The target was a DinB-like domain-containing protein from Bacillaceae.

Target sequence: MNIKELLLNQFRACHYRDTWFVSLNTALEGLSSEQASCKSKDSTNSILEIVNHLYFYNQLELNRFKGIANNVNVSDNKVTFSDLQKTSWTILVEQIFKTMTDWENVIESSDEAHLKKCSENLTYINLHNAYHIGQILYIRKSRGIWDGSGGINYTF

Starting minibinder sequence: SKAHRKAKIKSLDEIDVLREAYLAALQKHGLDTDDPEVKAAFAKFDKKQEEFLAEFGGDPIGDN

The two are predicted to dock like this:
């Protein structure tokens, strides 16, 4: 397996391919705007806030990888989770999935030398994605809004 | 359709630009949602969100 195939497998696993953990597609499936916006009494982030955070950093890092300037300078990580962003749940889900598709296309079209140079950062992006997907699933399970029909078959 | 999908992606990109402008204004003014510049940026962003939902809100989620 070359580094391109390895990275593509990581981005696909986070996006739509259920592996040892559910993908983002499976983790978000069936969530209403109300369910996504709900916060627990423990002052934890809502699922919507976590997806805002994922979208912010995935789009920021995608632009950096492509050499595109970012005009937003957010010095406080809490703002990336904040519902002050006021993005509709429907639009946010469309945006994060578009960004994940763009990641796959960009990795596919990149040369091996560029991928090797960026491989550490790309790996951290995928680990960050997997971390927050797990957080989303935990929240769904703890609220009884996860039915387990999401399609993970642990017999590979 | 290909044309429908292309129009949706363009609209999402426009929303993202307006969202970034809103967040930049919000940060510039210390998260003050009552600031006139913040309000103006939010109005443009929110209007574009409403237009997207009216045109594309019925599409299957994840169809990119």
């Amino acid at each position: 397996m070359n580094i391109k195939e390895l990275l593509l497998n990581q981005f696909r696993a986070c996006h739509y391919r259920d592996t040892w953990f559910v993908s983002l597609n499976t983790a978000l499936e069936g969530l209403s705007s109300e369910q996504a916006s709900c916060k627990s009494k423990d002052s934890t982030n809502s699922i919507l806030e976590i997806v805002n955070h994922l979208y912010f950093y995935n789009q920021l890092e995608l632009n950096r990888f492509k050499g595109i300037a970012n005009n937003v300078n957010v010095s406080d990580n809490k703002v990336t989770f904040s519902d002050l962003q006021k993005t509709s749940w429907t639009i946010l889900v469309e945006q994060i999935f578009k960004t994940m598709t763009d990641w796959e296309n960009v990795i596919e079209s990149s040369d091996e030398a560029h991928l090797k140079k960026c491989s550490e950062n790309l790996t951290y992006i995928n680990l960050h994605n997997a971390y927050h997907i797990g957080q989303i699933l935990y929240i769904r399970k703890s609220r009884g809004i996860w039915d387990g029909s999401g399609g993970i078959n642990y017999t590979f | 359709s290909k044309a429908h999908r292309k129009a949706k992606i363009k609209s999402l990109d426009e929303i993202d630009v307006l969202r970034e402008a809103y967040l930049a204004a919000l940060q510039k003014h210390g998260l003050d949602t009552d600031d006139p510049e913040v309000k103006a940026a939010f109005a443009k962003f929110d209007k574009k969100q409403e237009e997207f939902l009216a045109e594309f809100g019925g599409d299957p989620i994840g169809d990119n």

Every structure and effect described here was predicted by computation rather than measured.

The first mutant carried R19Y, and binding after this replacement was predicted to be weaker. In the binder's first helix, R19 had packed against target Y55 and hydrogen-bonded to target Q85 and T87, whereas the tyrosine only grazed target N52 and T87. A rigid ring probably could not reach the polar groups available to a long, flexible arginine. Binder L23 gained contact with target F56 and V72, but the starting design remained the parent.

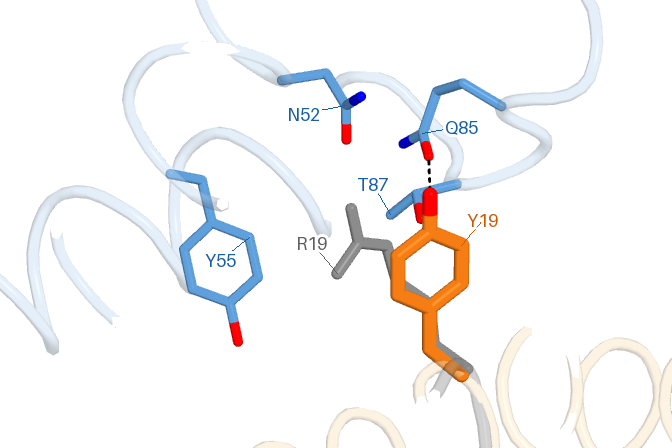
R19Y is shown with target N52, Y55, Q85 and T87, with the old side chain in gray, the new one in orange and target residues in blue. Dashes in these pictures mark polar contacts in a single prediction; some don't hold up in repeat predictions, and the text doesn't count them.

For the L53P mutant, the modelled interface bound worse. L53, in the binder's second helix, had rested on target T90 and I91. Proline made no lasting contact, and binder Q49 also lost its packing on target I91. Removing a nonpolar contact and straining the helix may both have contributed, and the leucine was retained.

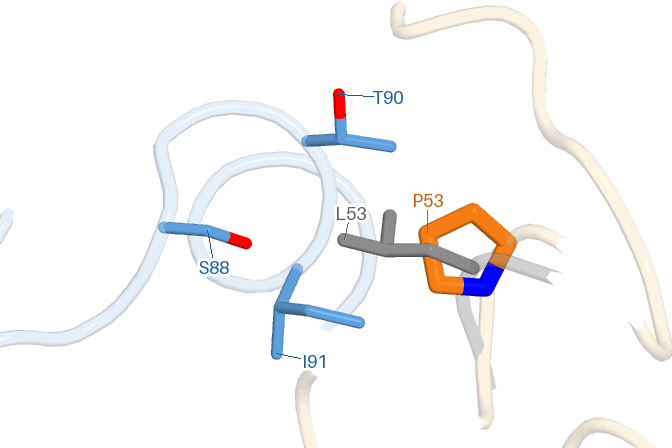
L53P is shown beside target S88, T90 and I91.

The mutant combining E20L and F45I was predicted to bind the target about as well as the parent. In the first helix, leucine lay against target V72 just as glutamate had, suggesting that the charge mattered little. In the second, isoleucine gave up the phenylalanine's packing on target K86 and T87 and only brushed target Q85. Binder F42 now packed on Q85, perhaps in compensation. Neither replacement was kept.

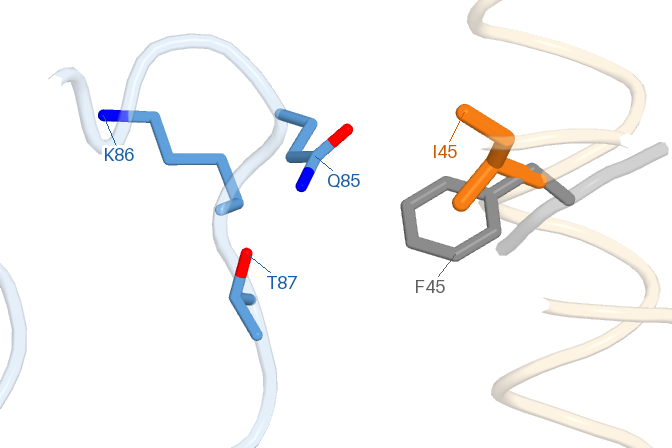
F45I is shown with target Q85, K86 and T87.

The predicted consequence of I61P with N64F, both in the binder's C-terminal loop, was strengthened binding. Proline preserved the isoleucine's contact with target F97. Where N64 had only skimmed the surface, F64 packed against target E94, F97 and K98, and the backbone of binder G62 gained a hydrogen bond to E94. A phenyl ring suits a patch formed by another ring and the aliphatic stems of charged side chains, although neither replacement was tested alone. This double mutant became the parent.

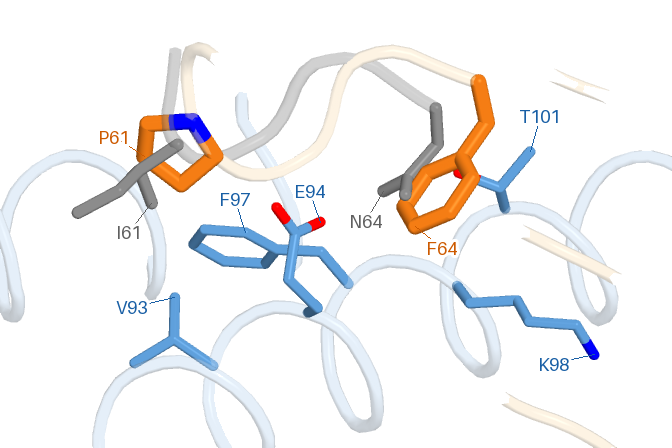
N64F and I61P are shown with target V93, E94, F97, K98 and T101.

R19Y was then made in this new background, and the mutant performed worse than the parent in the prediction. Arginine had hydrogen-bonded to target N52, Q85 and T87 and packed on target Y55 and Q85. Tyrosine kept only the packing on Q85, a contact that binder L23 now lost. The same result in two backgrounds suggested that this polar site suited arginine, which stayed.

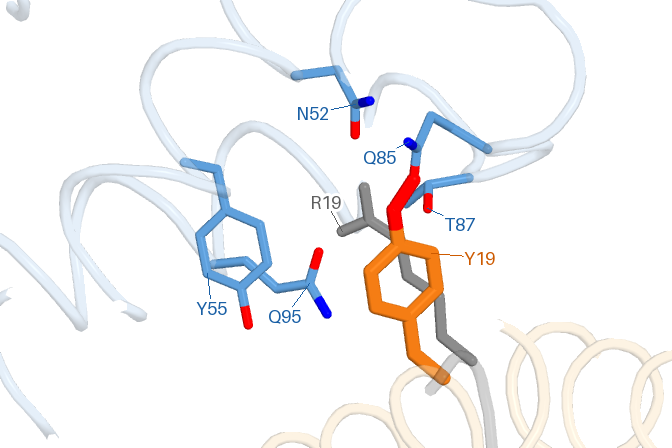
R19Y is shown among target N52, Y55, Q85, T87 and Q95.

According to the next prediction, K8L together with L31Y would make binding weaker. K8, in the first helix, had formed a salt bridge with target E94, which leucine could not reproduce. In the loop between the helices, Y31 packed on target V79, a residue L31 had scarcely reached, while binder R19 lost its hydrogen bonds to target N52 and T87. The missing charge pair was a plausible cause, though the two replacements were not separated. Both were dropped.

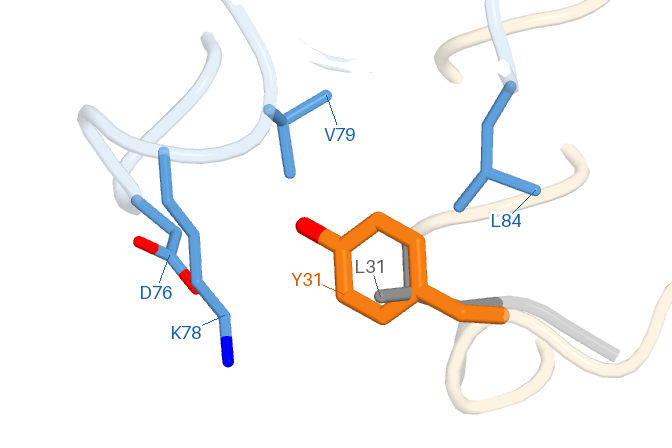
L31Y is shown with target D76, K78, V79 and L84.

Computed binding after A24G was about the same. This first-helix alanine had made only glancing contact with target V74, and glycine made no steady contact at all. The methyl group apparently added little to the interface, and the parent was unchanged.

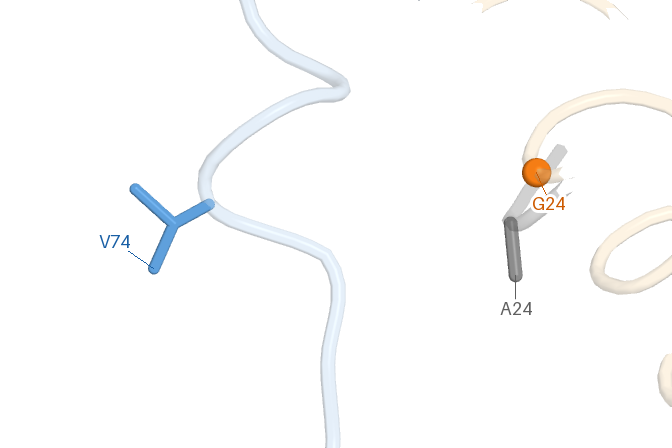
A24G is shown beside target V74.

For the mutant with Q27M and Q49M, the modelled interface bound much as before. Binder position 27, in the first helix, stayed at the fringe with either side chain. In the second helix, methionine retained the packing of Q49 on target T87 and I91 but lost its hydrogen bonds to the backbone of target K86 and S88. Those bonds may have been dispensable, or offset by nonpolar contacts such as the new one between binder F45 and target T87. Neither replacement was carried forward.

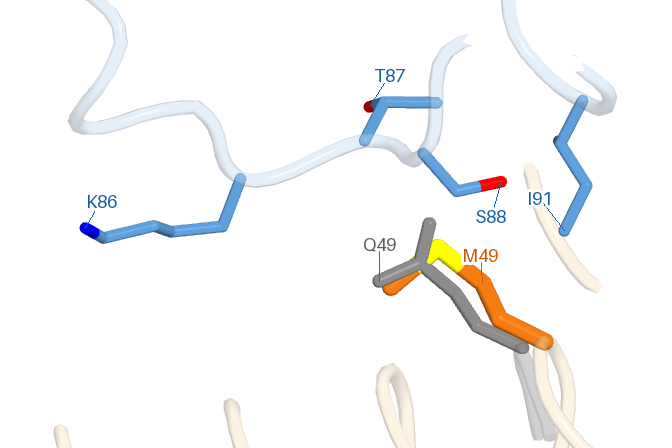
Q49M is shown with target K86, T87, S88 and I91.

The F52D mutant was expected to bind the target far worse. F52, in the second helix, had covered target I91 and E94, whereas aspartate hardly reached I91. The replacement removed a broad nonpolar surface and probably placed a negative charge near that of E94. New packing between binder L12 and target Q95 did not make up the loss, and F52 was retained.

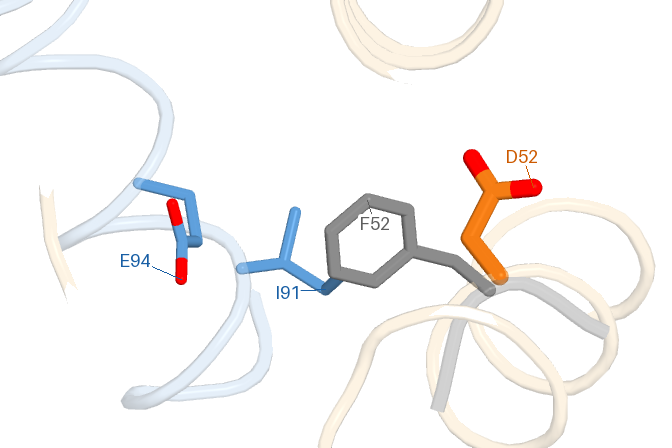
F52D is shown with target I91 and E94.

The computed consequence of L23Y, in the first helix, was strengthened binding. Leucine had packed only on target Q85. Tyrosine kept that contact, extended to target F56 and V79, and hydrogen-bonded to the Q85 backbone. Its larger ring probably filled a nonpolar space that leucine had left open, outweighing the loss of hydrogen bonds from binder R19 to target N52 and Q85. This mutant became the parent.

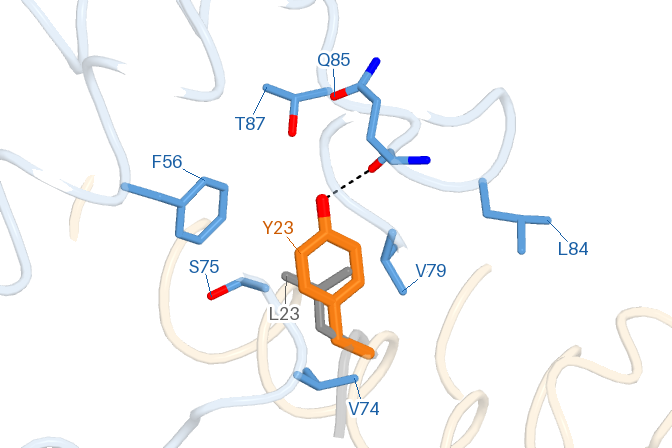
L23Y is shown with nearby target residues including F56, V79 and Q85.

Against the target, the Y22N mutant was predicted to perform better than the parent. Y22, also in the first helix, had hydrogen-bonded to the backbone of target L84 and leaned on target K86. Asparagine instead packed against target Q85 and hydrogen-bonded to it. Binder Y23 released Q85, while binder R19 exchanged a hydrogen bond to target Q95 for bonds to target N52 and packing on target Y55. The smaller side chain may have let its neighbors settle more favorably, and it was carried forward.

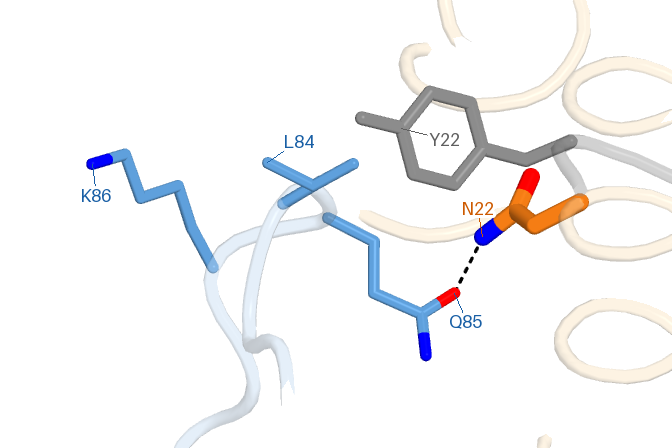
Y22N is shown with target L84, Q85 and K86.

As modelled, L53Y made binding weaker. Tyrosine lost the leucine's packing on target T90 and I91 and found no stable contact in its place. Since proline had lost the same packing, the site seemed to favor the size and shape of leucine, which was kept.

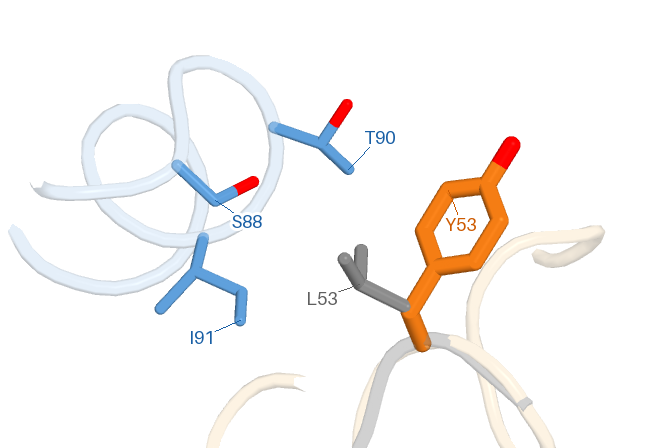
L53Y is shown beside target S88, T90 and I91.

Predicted binding after G62W, in the C-terminal loop, was essentially unchanged. The glycine's backbone hydrogen bond to target E94 gave way to tryptophan packing on target F97 and K98 and a hydrogen bond to target T101. Binder F64 left E94 and met target H15 and Y16, while binder R19 lost its bonds to target N52. The gains and losses apparently balanced, and glycine stayed.

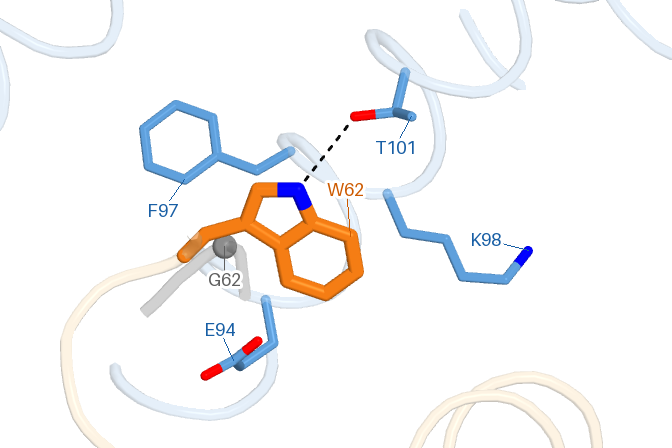
G62W is shown with target E94, F97, K98 and T101.

For the Q27S mutant, the computed interface bound about as well as that of the parent. Q27 had by now come to pack on target V74 and hydrogen-bond to target S75, whereas the shorter serine only grazed target N73. Together with the earlier methionine, this suggested that contacts from position 27 counted for little. The replacement was not kept.

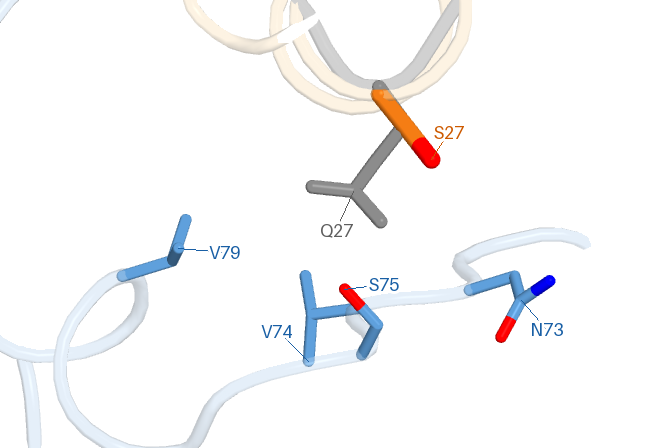
Q27S is shown with target N73, V74, S75 and V79.

The mutant carrying N22L and F52H was predicted to bind the target far worse. Leucine still packed on target Q85 but could not hydrogen-bond to it. Histidine stayed against target I91 and formed a hydrogen bond to target E94 in place of the phenylalanine's packing, while binder K8 lost its salt bridge to E94. As with F52D, greater polarity at position 52 accompanied a large loss, although N22L may have shared responsibility here. Both replacements were discarded.

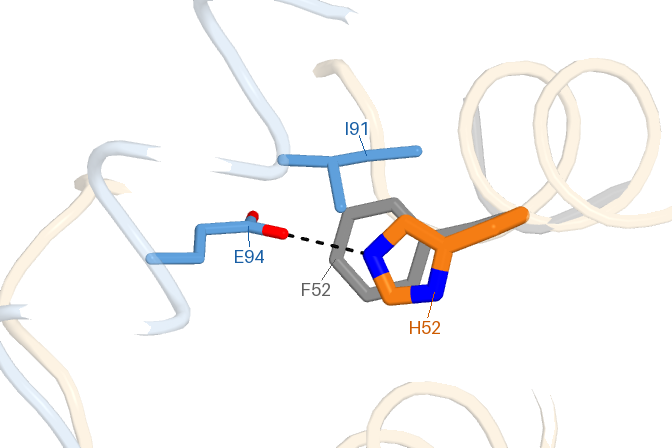
F52H is shown with target I91 and E94.

The expected consequence of F42K with P61R was greatly weakened binding. F42, in the second helix, had packed on target L84 and Q85, and lysine lay against target K86 instead. In the C-terminal loop, where proline had made only faint contact, arginine hydrogen-bonded to target N25 and packed on target E29 and F97. Binder Q49 and G62 lost hydrogen bonds to target K86 and E94, respectively. Loss of the ring or disturbance of the loop could have been responsible, and the parent stood.

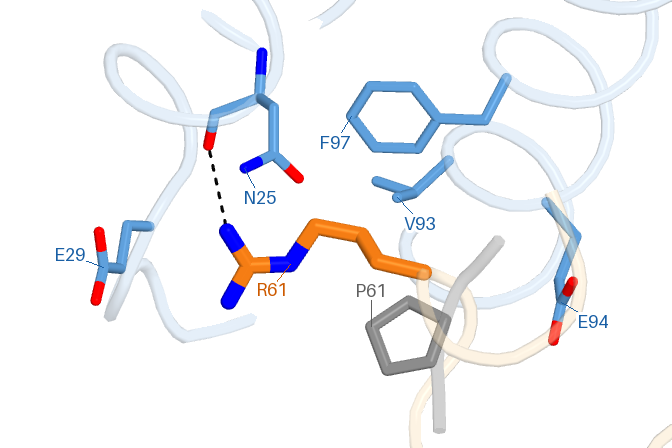
P61R is shown with target N25, E29, V93, E94 and F97.

The F45Y mutant performed on par with the parent in the prediction. The ring stayed on target Q85, and packing on target T87 became a hydrogen bond. This polar stretch of target loop seemed to accept the added hydroxyl without rewarding it, and phenylalanine remained.

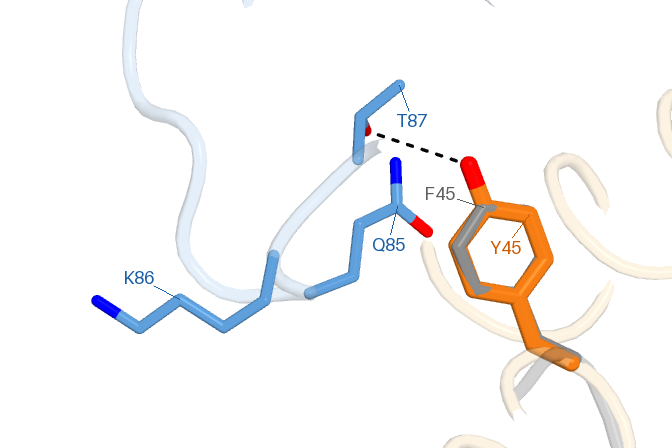
F45Y is shown with target Q85, K86 and T87.

By prediction, D46H would leave binding about the same. In the second helix, aspartate had only brushed target Q85, whereas histidine hydrogen-bonded to the backbone of that residue and packed on target K86. Binder R19 lost its bond to the backbone of target N52, but the contacts did not clearly explain the lack of gain. The replacement was not adopted.

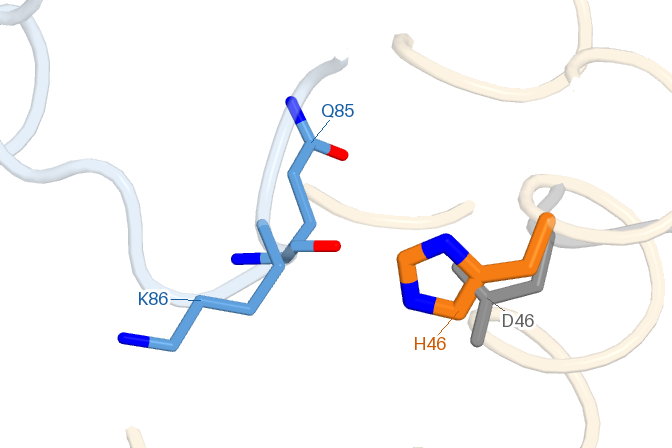
D46H is shown beside target Q85 and K86.

Modelled binding after F42N was far weaker. Asparagine scarcely reached target L84 and Q85, on which the phenylalanine had packed, and binder N22 lost its hydrogen bond to Q85. Binder L31 gained contact with L84 without rescuing the mutant. This single replacement, consistent with the earlier mutant containing F42K, suggested that a large nonpolar side chain was needed against this target loop. F42 was retained.

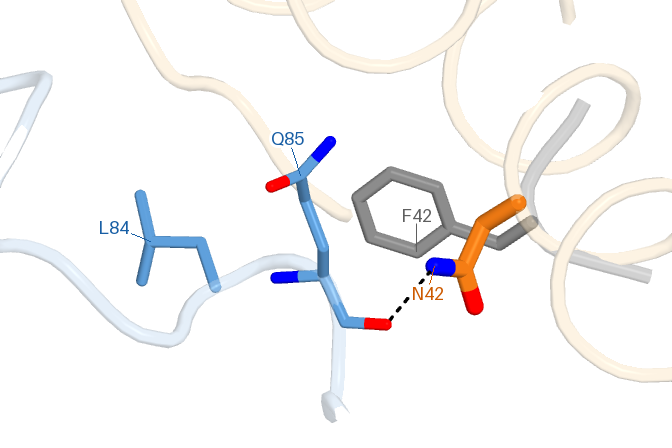
F42N is shown with target L84 and Q85.

The best design overall therefore carried Y22N, L23Y, I61P and N64F. It was predicted to bind far better than the starting design, and its interface was modelled with confidence.

Final sequence: SKAHRKAKIKSLDEIDVLREANYAALQKHGLDTDDPEVKAAFAKFDKKQEEFLAEFGGDPPGDF

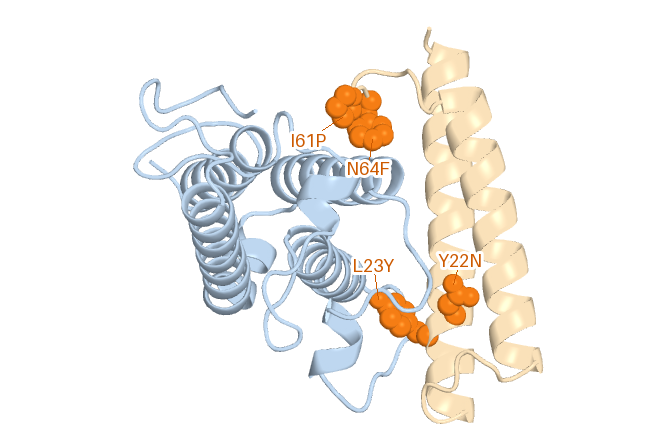
The final complex is shown with the target in pale blue, the binder in pale orange and the side chains that differ from the start as orange spheres.

For this target, the predictions favored a binder with nonpolar anchors along its second helix: F42 on target L84 and Q85, F52 on target I91 and E94, and L53 on target T90 and I91. In the first helix they favored a long hydrogen-bond donor, R19, at target N52 and Y55, a small amide, N22, at target Q85, and an aromatic ring, Y23, on target F56, V72 and V79. The C-terminal loop did better with P61 and F64 together, the ring lying on target E94, F97 and K98. Salt bridges from binder K8 to target E94 and from binder D13 to target K98 persisted in the final design, although neither was tested alone.

Binder positions 20, 24, 27, 45, 46, 49 and 62 tolerated the replacements tried without benefit, even where new contacts formed. The changes to avoid were tyrosine at 19, proline or tyrosine at 53 and, above all, polar or charged side chains at 42 and 52, which accompanied the largest losses in predicted binding.